Side-chain edits in a minibinder against NusG

The starting design is a 75-residue helical minibinder set against the transcription termination/antitermination protein NusG from Bacillota.

Target sequence: MSDAAKWYVVHTYSGYENKVASSIEKAVENRKLHDLITAVNIPVERVTEVKDGKTREIERKLFPGYVLVKMILTDESWYLVRNTRGCTGFVGPNSNKPLPLSDEEVLKMGVEKREIEINYQLGDSVRVIDGPLAGFIGVVDELEPEKNKVRVVVSMFGRETPVELELDQVETLGD

Starting binder: QPRIDSSDITLYYMALESLEEAMERAGADSEAEYERIVREQIRAFKRAFPGFSRRELERLFRLALREYLRELARR

Co-folded model of the target and the binder:
């Protein structure tokens, strides 16, 4: 019996990932089981798409057929997940004994973002240090550390462009 | 030296299941097709989980392929 929630991998029919995740989240809310099931995640990547001459960002599933669930494994949490329509079982050698992700797997899979210590705040001048805008300088306009997001207004040749970045893609210029 | 330990075992089962699904979807029945699918799966896993080296993924998928072929022979 574990007192700590761990990440488990749930297999689904291809195309059912969003439905399974949404159903689990809804069942958790309806049954007030937030203490047992604390997160549901579908691994996605953000991909730039060009359509009709326009560029937009879309999300594409990194692994069709899988949903990640952070939970304390009990009979109740197990049955909730296992009985979700579209769920085919937990990843592991035995679906009655699901395998949690190890700490190393959690880290290497990037399932959870680590808390990032930052040295900047709203209104600070910062440099972008990673990504396609690396080297540009801007001012922090919005900061959502709990979502690992910072919005920086970057000045490029006199044009100010707000961009959304991750906390570790930005560093202070000092103050 | 041994490469699969308890810290990678869930990833191994993910690899095996993903490989099995890809093989069945393609109707793979030749060594050339097995190798192509394995390479495609390794690329996909590397993109999804950049914290794993390509060498680690190659080892995991070769073990998964071996197990898949053993199971196929039993059917």
């Amino acid at each position: 019996m574990s007192d700590a929630a761990k990440w488990y991998v749930v297999h689904t029919y291809s195309g059912y990932e969003n439905k399974v995740a949404s159903s689990i989240e809804k069942a958790v809310e309806n049954r007030k089981l937030h203490d047992l099931i604390t997160a549901v995640n579908i691994p996605v990547e953000r991909v730039t798409e060009v359509k009709d001459g326009k560029t937009r960002e879309i999300e594409r599933k990194l692994f069709p057929g899988y949903v990640l669930v952070k939970m304390i494994l009990t009979d109740e949490s197990w049955y909730l997940v296992r009985n979700t329509r579209g769920c085919t079982g937990f990843v592991g050698p035995n679906s009655n004994k699901p395998l949690p992700l190890s700490d190393e797997e959690v880290l290497k899979m990037g399932v959870e973002k680590r808390e990032i210590e930052i040295n900047y705040q709203l209104g600070d001048s910062v440099r972008v240090i990673d990504g396609p805008l690396a080297g540009f300088i801007g001012v922090v306009d919005e900061l959502e550390p709990e979502k690992n997001k910072v919005r920086v207004v970057v000045s490029m040749f006199g044009r100010e462009t707000p961009v959304e970045l991750e906390l570790d893609q930005v560093e202070t210029l000092g103050d | 030296q041994p490469r699969i330990d308890s810290s990678d075992i869930t990833l191994y089962y993910m690899a095996l299941e993903s490989l099995e699904e890809a093989m069945e979807r393609a109707g793979a029945d030749s060594e050339a097709e097995y190798e192509r699918i394995v390479r495609e799966q390794i690329r996909a896993f590397k993109r999804a989980f950049p914290g794993f080296s390509r060498r680690e993924l190659e080892r995991l998928f070769r073990l998964a392929l071996r197990e898949y072929l053993r199971e196929l022979a039993r059917r």

The binder's first helix lays Tyr13 against target Pro93 and Leu99, and Met14 against target Val9, Val91 and Met109. Its second helix and the following loop gather Phe45, Ala48 and Phe49 around target Phe63, while binder Phe52 lies along the target helix bearing Glu105 and Lys108. All structures and outcomes described here are computed predictions, not measurements. Each variant is compared with the parent sequence, the best design up to that point.

The first variant, Arg47Leu, leaves predicted binding unchanged. In the binder's second helix, Arg47 forms a salt bridge with target Glu45 but sits near the like charge of target Arg60. Leucine gives up both and only grazes target Leu62, so the lost attraction and the relieved repulsion may cancel.

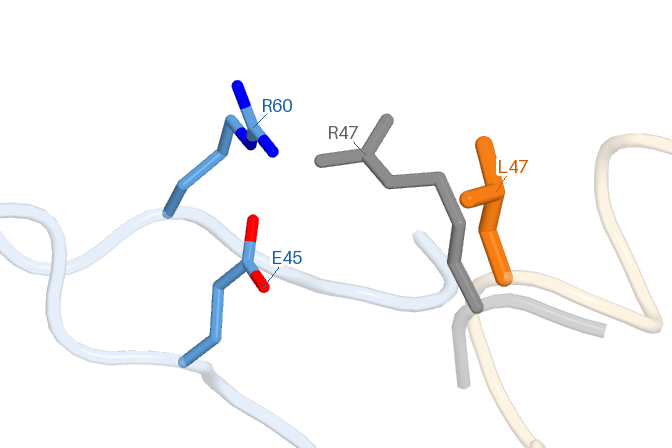
Arg47Leu beside target Glu45 and Arg60, with the old side chain gray, the new one orange and target residues blue. In every panel, a dashed line is a polar contact in that particular model; the description keeps to bonds found in a majority of the models.

Phe49Leu ranks about level with the parent sequence. Leucine keeps this loop position's contacts with target Phe63 and Met109, suggesting that an aromatic ring is dispensable here. Elsewhere, binder Glu17 reaches target His11, while binder Gly51 loses its backbone hydrogen bond to target Lys108.

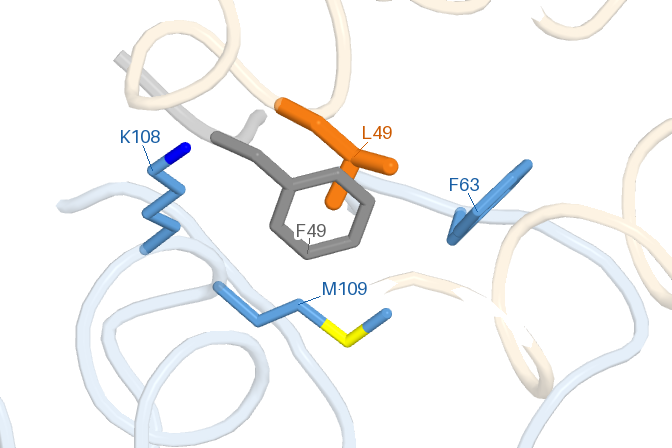
Phe49Leu with target Phe63, Lys108 and Met109.

Together, Thr10Asn, Leu11Tyr, Met14Tyr and Gly51Trp bring a large predicted loss, and the binder can no longer be placed reliably. The original residues at all these positions make hydrogen bonds to the target, mostly through the backbone, and Met14 also fills a nonpolar site. Bulky rings could crowd such close approaches, but no single edit can be blamed.

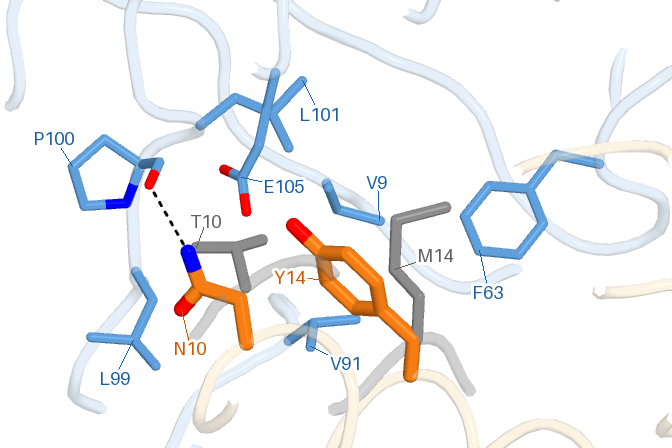
Thr10Asn and Met14Tyr near target Val9, Val91, Pro100 and Glu105.

Met14Arg alone ranks far worse, leaving the binding arrangement uncertain. Methionine fits its flexible, nonpolar chain among target Val9, Val91 and Met109. Arginine would put a charge in those oily surroundings, and the cost of stripping away its water plausibly explains the loss.

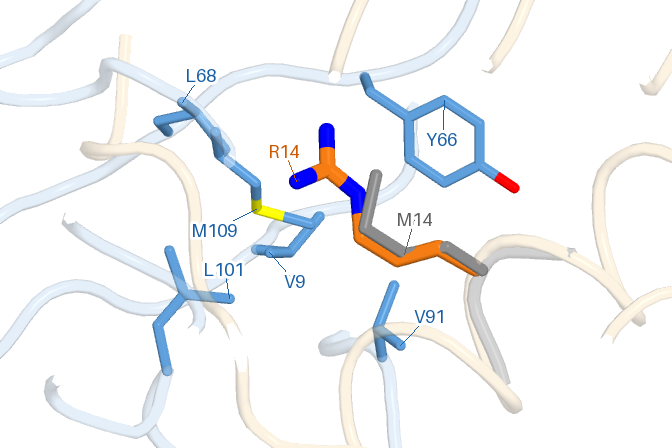
Met14Arg, laid onto the earlier design's pose, with target Val9, Val91 and Met109.

With Phe49Asp, predicted binding is reduced and no dependable pose emerges. A short, charged side chain replaces the ring that touched target Phe63 and Met109. Since leucine is tolerated, the position appears to need nonpolar bulk.

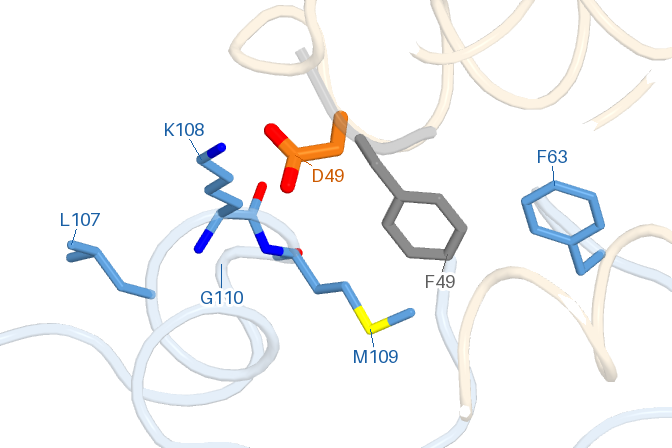
Phe49Asp, laid onto the earlier design's pose, near target Phe63 and Met109.

A variant combining Tyr13Phe, Met14Tyr, Glu21Asn and Phe45Tyr ranks much worse, with its placement unresolved. It removes a hydroxyl near target Pro93 and adds one near target Phe63. It also shares Met14Tyr with the earlier combination, which casts suspicion on a rigid ring in the methionine site without isolating it.

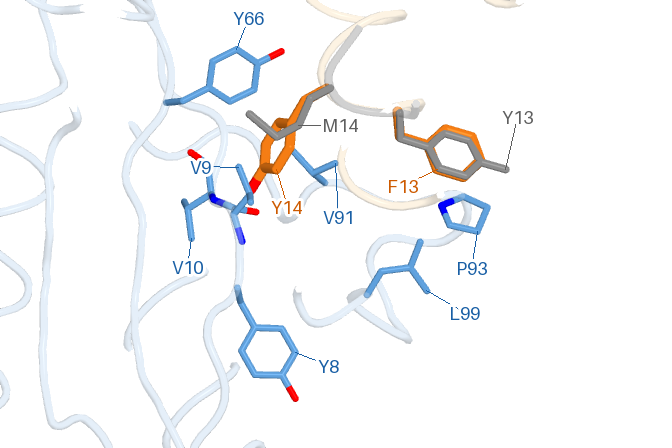
Met14Tyr and Tyr13Phe, laid onto the earlier design's pose, with target Val9, Tyr66, Val91 and Pro93.

Glu21Tyr gives neither a predicted gain nor a loss. The glutamate, further along the first helix, only brushes target His11 and Ser14, and tyrosine finds no lasting partner. Little seems to be at stake at this edge.

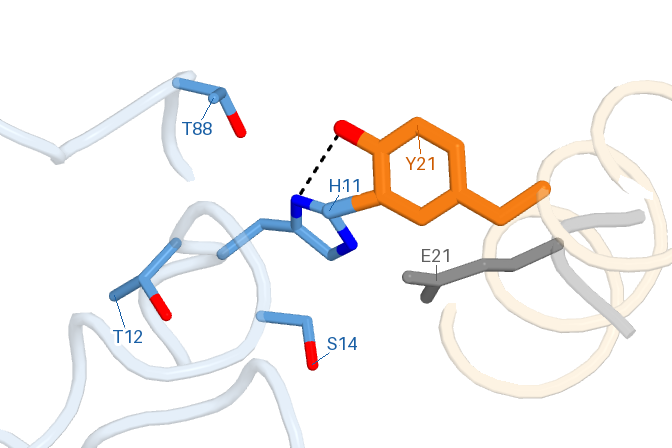
Glu21Tyr near target His11 and Ser14.

Ser6Thr also leaves the ranking about where it was. Both small hydroxyl side chains in the binder's opening loop merely skim target Ser102, so the added methyl group has little to touch.

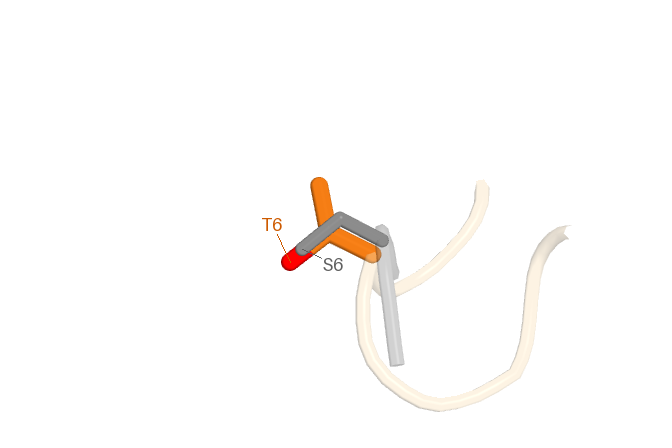
Ser6Thr, with no target residue close enough to be drawn.

Ala48Phe yields a predicted gain. Alanine in the second helix touches target Leu62 and Phe63; phenylalanine keeps these and extends to target Val44, Glu45 and Lys61. Binder Phe49 also reaches target Pro43, and binder Glu21 settles against target His11. The ring probably covers surface that the methyl group left open. This variant becomes the parent sequence.

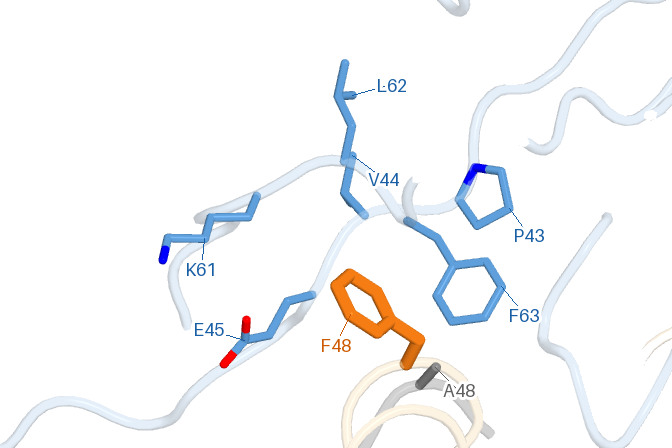
Ala48Phe with target Val44, Glu45, Lys61, Leu62 and Phe63.

Predicted binding falls sharply with Tyr13Leu, Glu17Asn, Phe49Val and Phe52Glu, and the model finds no trustworthy placement. The variant removes aromatic rings from beside target Pro93, Phe63 and Met109, and brings an acid near target Glu105. Lost packing and charge repulsion are both plausible causes, but cannot be separated.

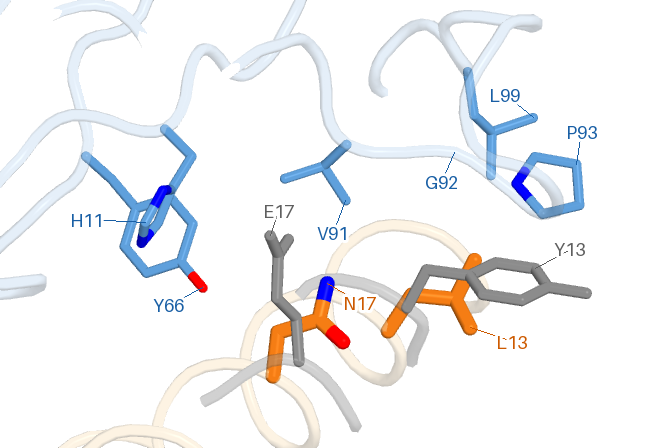
Tyr13Leu and Glu17Asn near target His11, Tyr66, Pro93 and Leu99.

The combination of Ser18Met, Arg47Trp, Phe48Asn and Phe52Met ranks worse. Binder Asn48 hydrogen-bonds to the backbone of target Leu62 but lacks the ring's reach. Binder Trp47 forfeits the salt bridge to target Glu45, and binder Met52 retains only target Lys108. New contacts, including binder Met18 against target Tyr66, apparently fail to compensate.

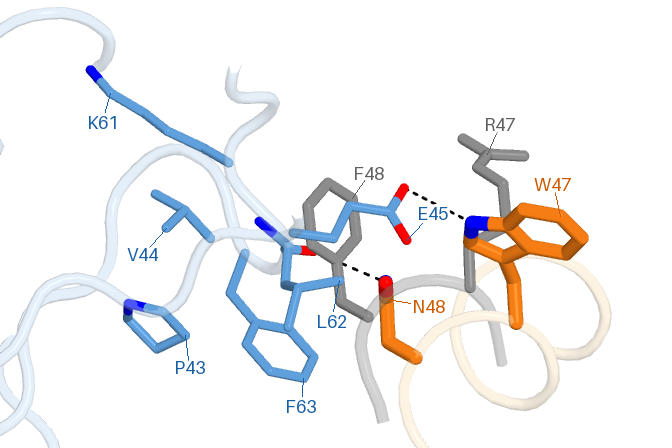
Phe48Asn and Arg47Trp with target Glu45, Leu62 and Phe63.

Asp8Gln, Ser18Ile, Phe52Tyr and Arg54Trp together improve predicted binding, and the pose shifts. In the opening loop, glutamine removes a negative charge near target Glu105 and hydrogen-bonds to target Glu104. Binder Ile18 trades a hydrogen bond to target Tyr66 for nonpolar contact with it and target Phe63. Binder Tyr52 stays against target Glu105 and Lys108 but leaves Met109. In the third helix, where arginine had no steady partner, Trp54 meets target Asp130, Gly131 and Pro132. The gain belongs to the set, which is carried forward as the parent sequence.

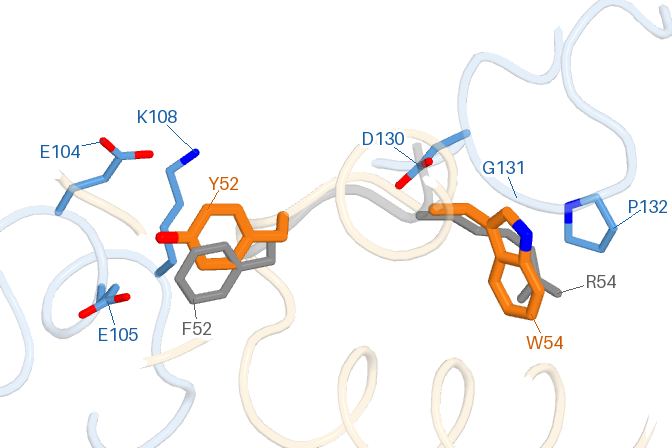
Phe52Tyr and Arg54Trp, with the old binder laid onto the new pose, near target Glu105, Lys108, Asp130 and Pro132.

Ala44Lys, Phe45Tyr, Phe48Ala and Trp54Arg produce a predicted loss. Binder Lys44 and Tyr45 lose touch with target Phe63, and binder Arg54 again has no stable partner. Binder Phe48, which in the shifted pose reaches target Pro43, Leu68 and Met109, surrenders these on becoming alanine. This agrees with the earlier benefit of the ring, although the other edits may contribute.

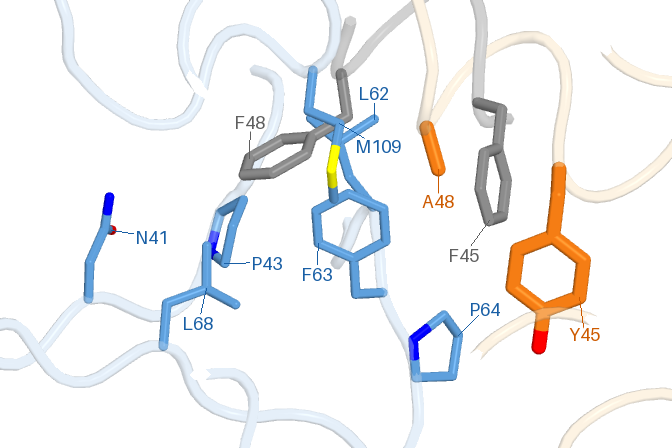
Phe48Ala and Phe45Tyr with target Pro43, Leu62, Phe63, Leu68 and Met109.

Thr10Gly makes no appreciable difference to predicted binding. Threonine in the first helix lies against target Leu99, Pro100 and Leu101 and hydrogen-bonds to the Pro100 backbone. Glycine keeps only the backbone hydrogen bond to target Glu105. The contacts do not explain why so much can be lost without penalty.

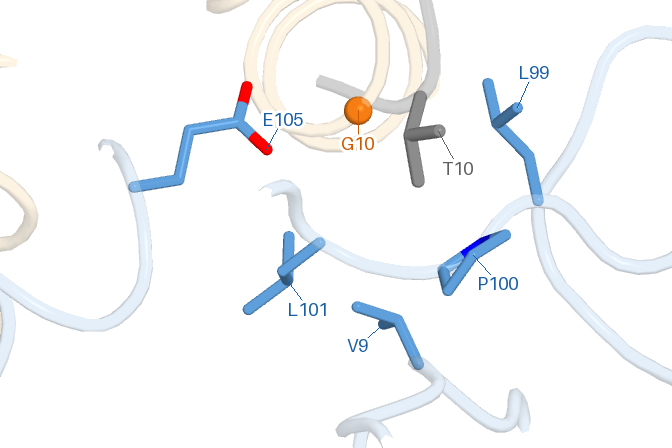
Thr10Gly beside target Leu99, Pro100, Leu101 and Glu105.

Ala44Pro ranks better and replaces the parent sequence. Alanine touches target Phe63, and the proline ring adds target Leu62. Neighbouring binder Arg43 gains a salt bridge to target Glu45, though near the like charge of target Arg60, and binder Ile9 returns to target Leu99. Proline usually disrupts helices, so its benefit may reflect a local adjustment of the second helix as well as added nonpolar contact.

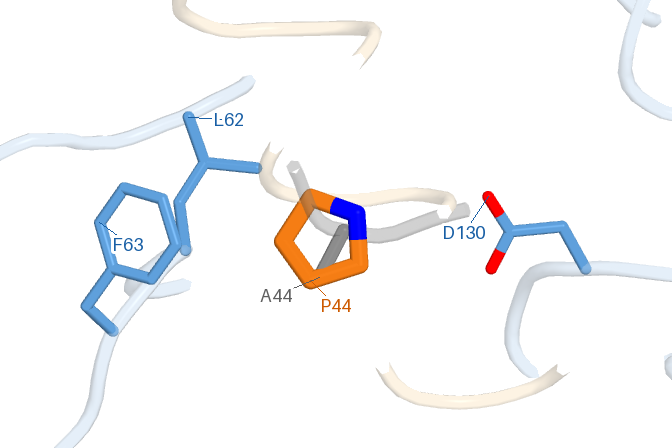
Ala44Pro, with the old binder laid onto the new pose, near target Leu62, Phe63 and Asp130.

This variant is the best overall, carrying Asp8Gln, Ser18Ile, Ala44Pro, Ala48Phe, Phe52Tyr and Arg54Trp. It ranks far above the starting design, and its interface is predicted with confidence.

Final binder: QPRIDSSQITLYYMALEILEEAMERAGADSEAEYERIVREQIRPFKRFFPGYSWRELERLFRLALREYLRELARR

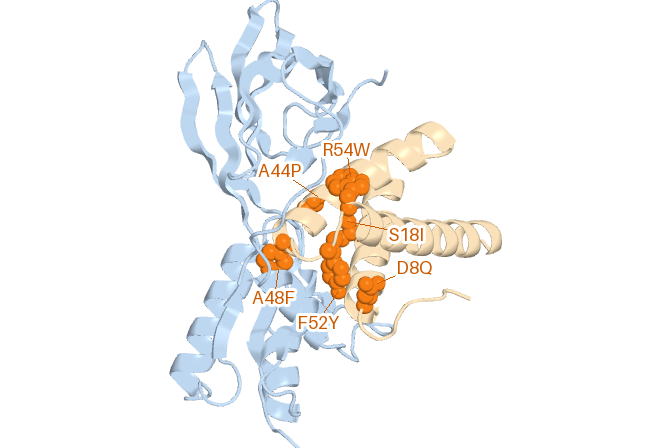
The final complex, with the target pale blue, the binder pale orange and side chains that differ from the start as orange spheres.

The predictions favor nonpolar coverage of the surface around target Leu62, Phe63 and Met109. The clearest support is for phenylalanine at binder position 48 and proline at 44, with a sizeable hydrophobic residue at 49. They also favor keeping binder Met14 against target Val9. Gln8, Ile18, Tyr52 and Trp54 in the binder are supported only as a group, whereas positions 6, 10, 21 and 47 tolerate the single edits tried. The main things to avoid are charges at nonpolar sites, such as arginine at 14 or aspartate at 49, a return to a small side chain at 48 and, less certainly, tyrosine at 14.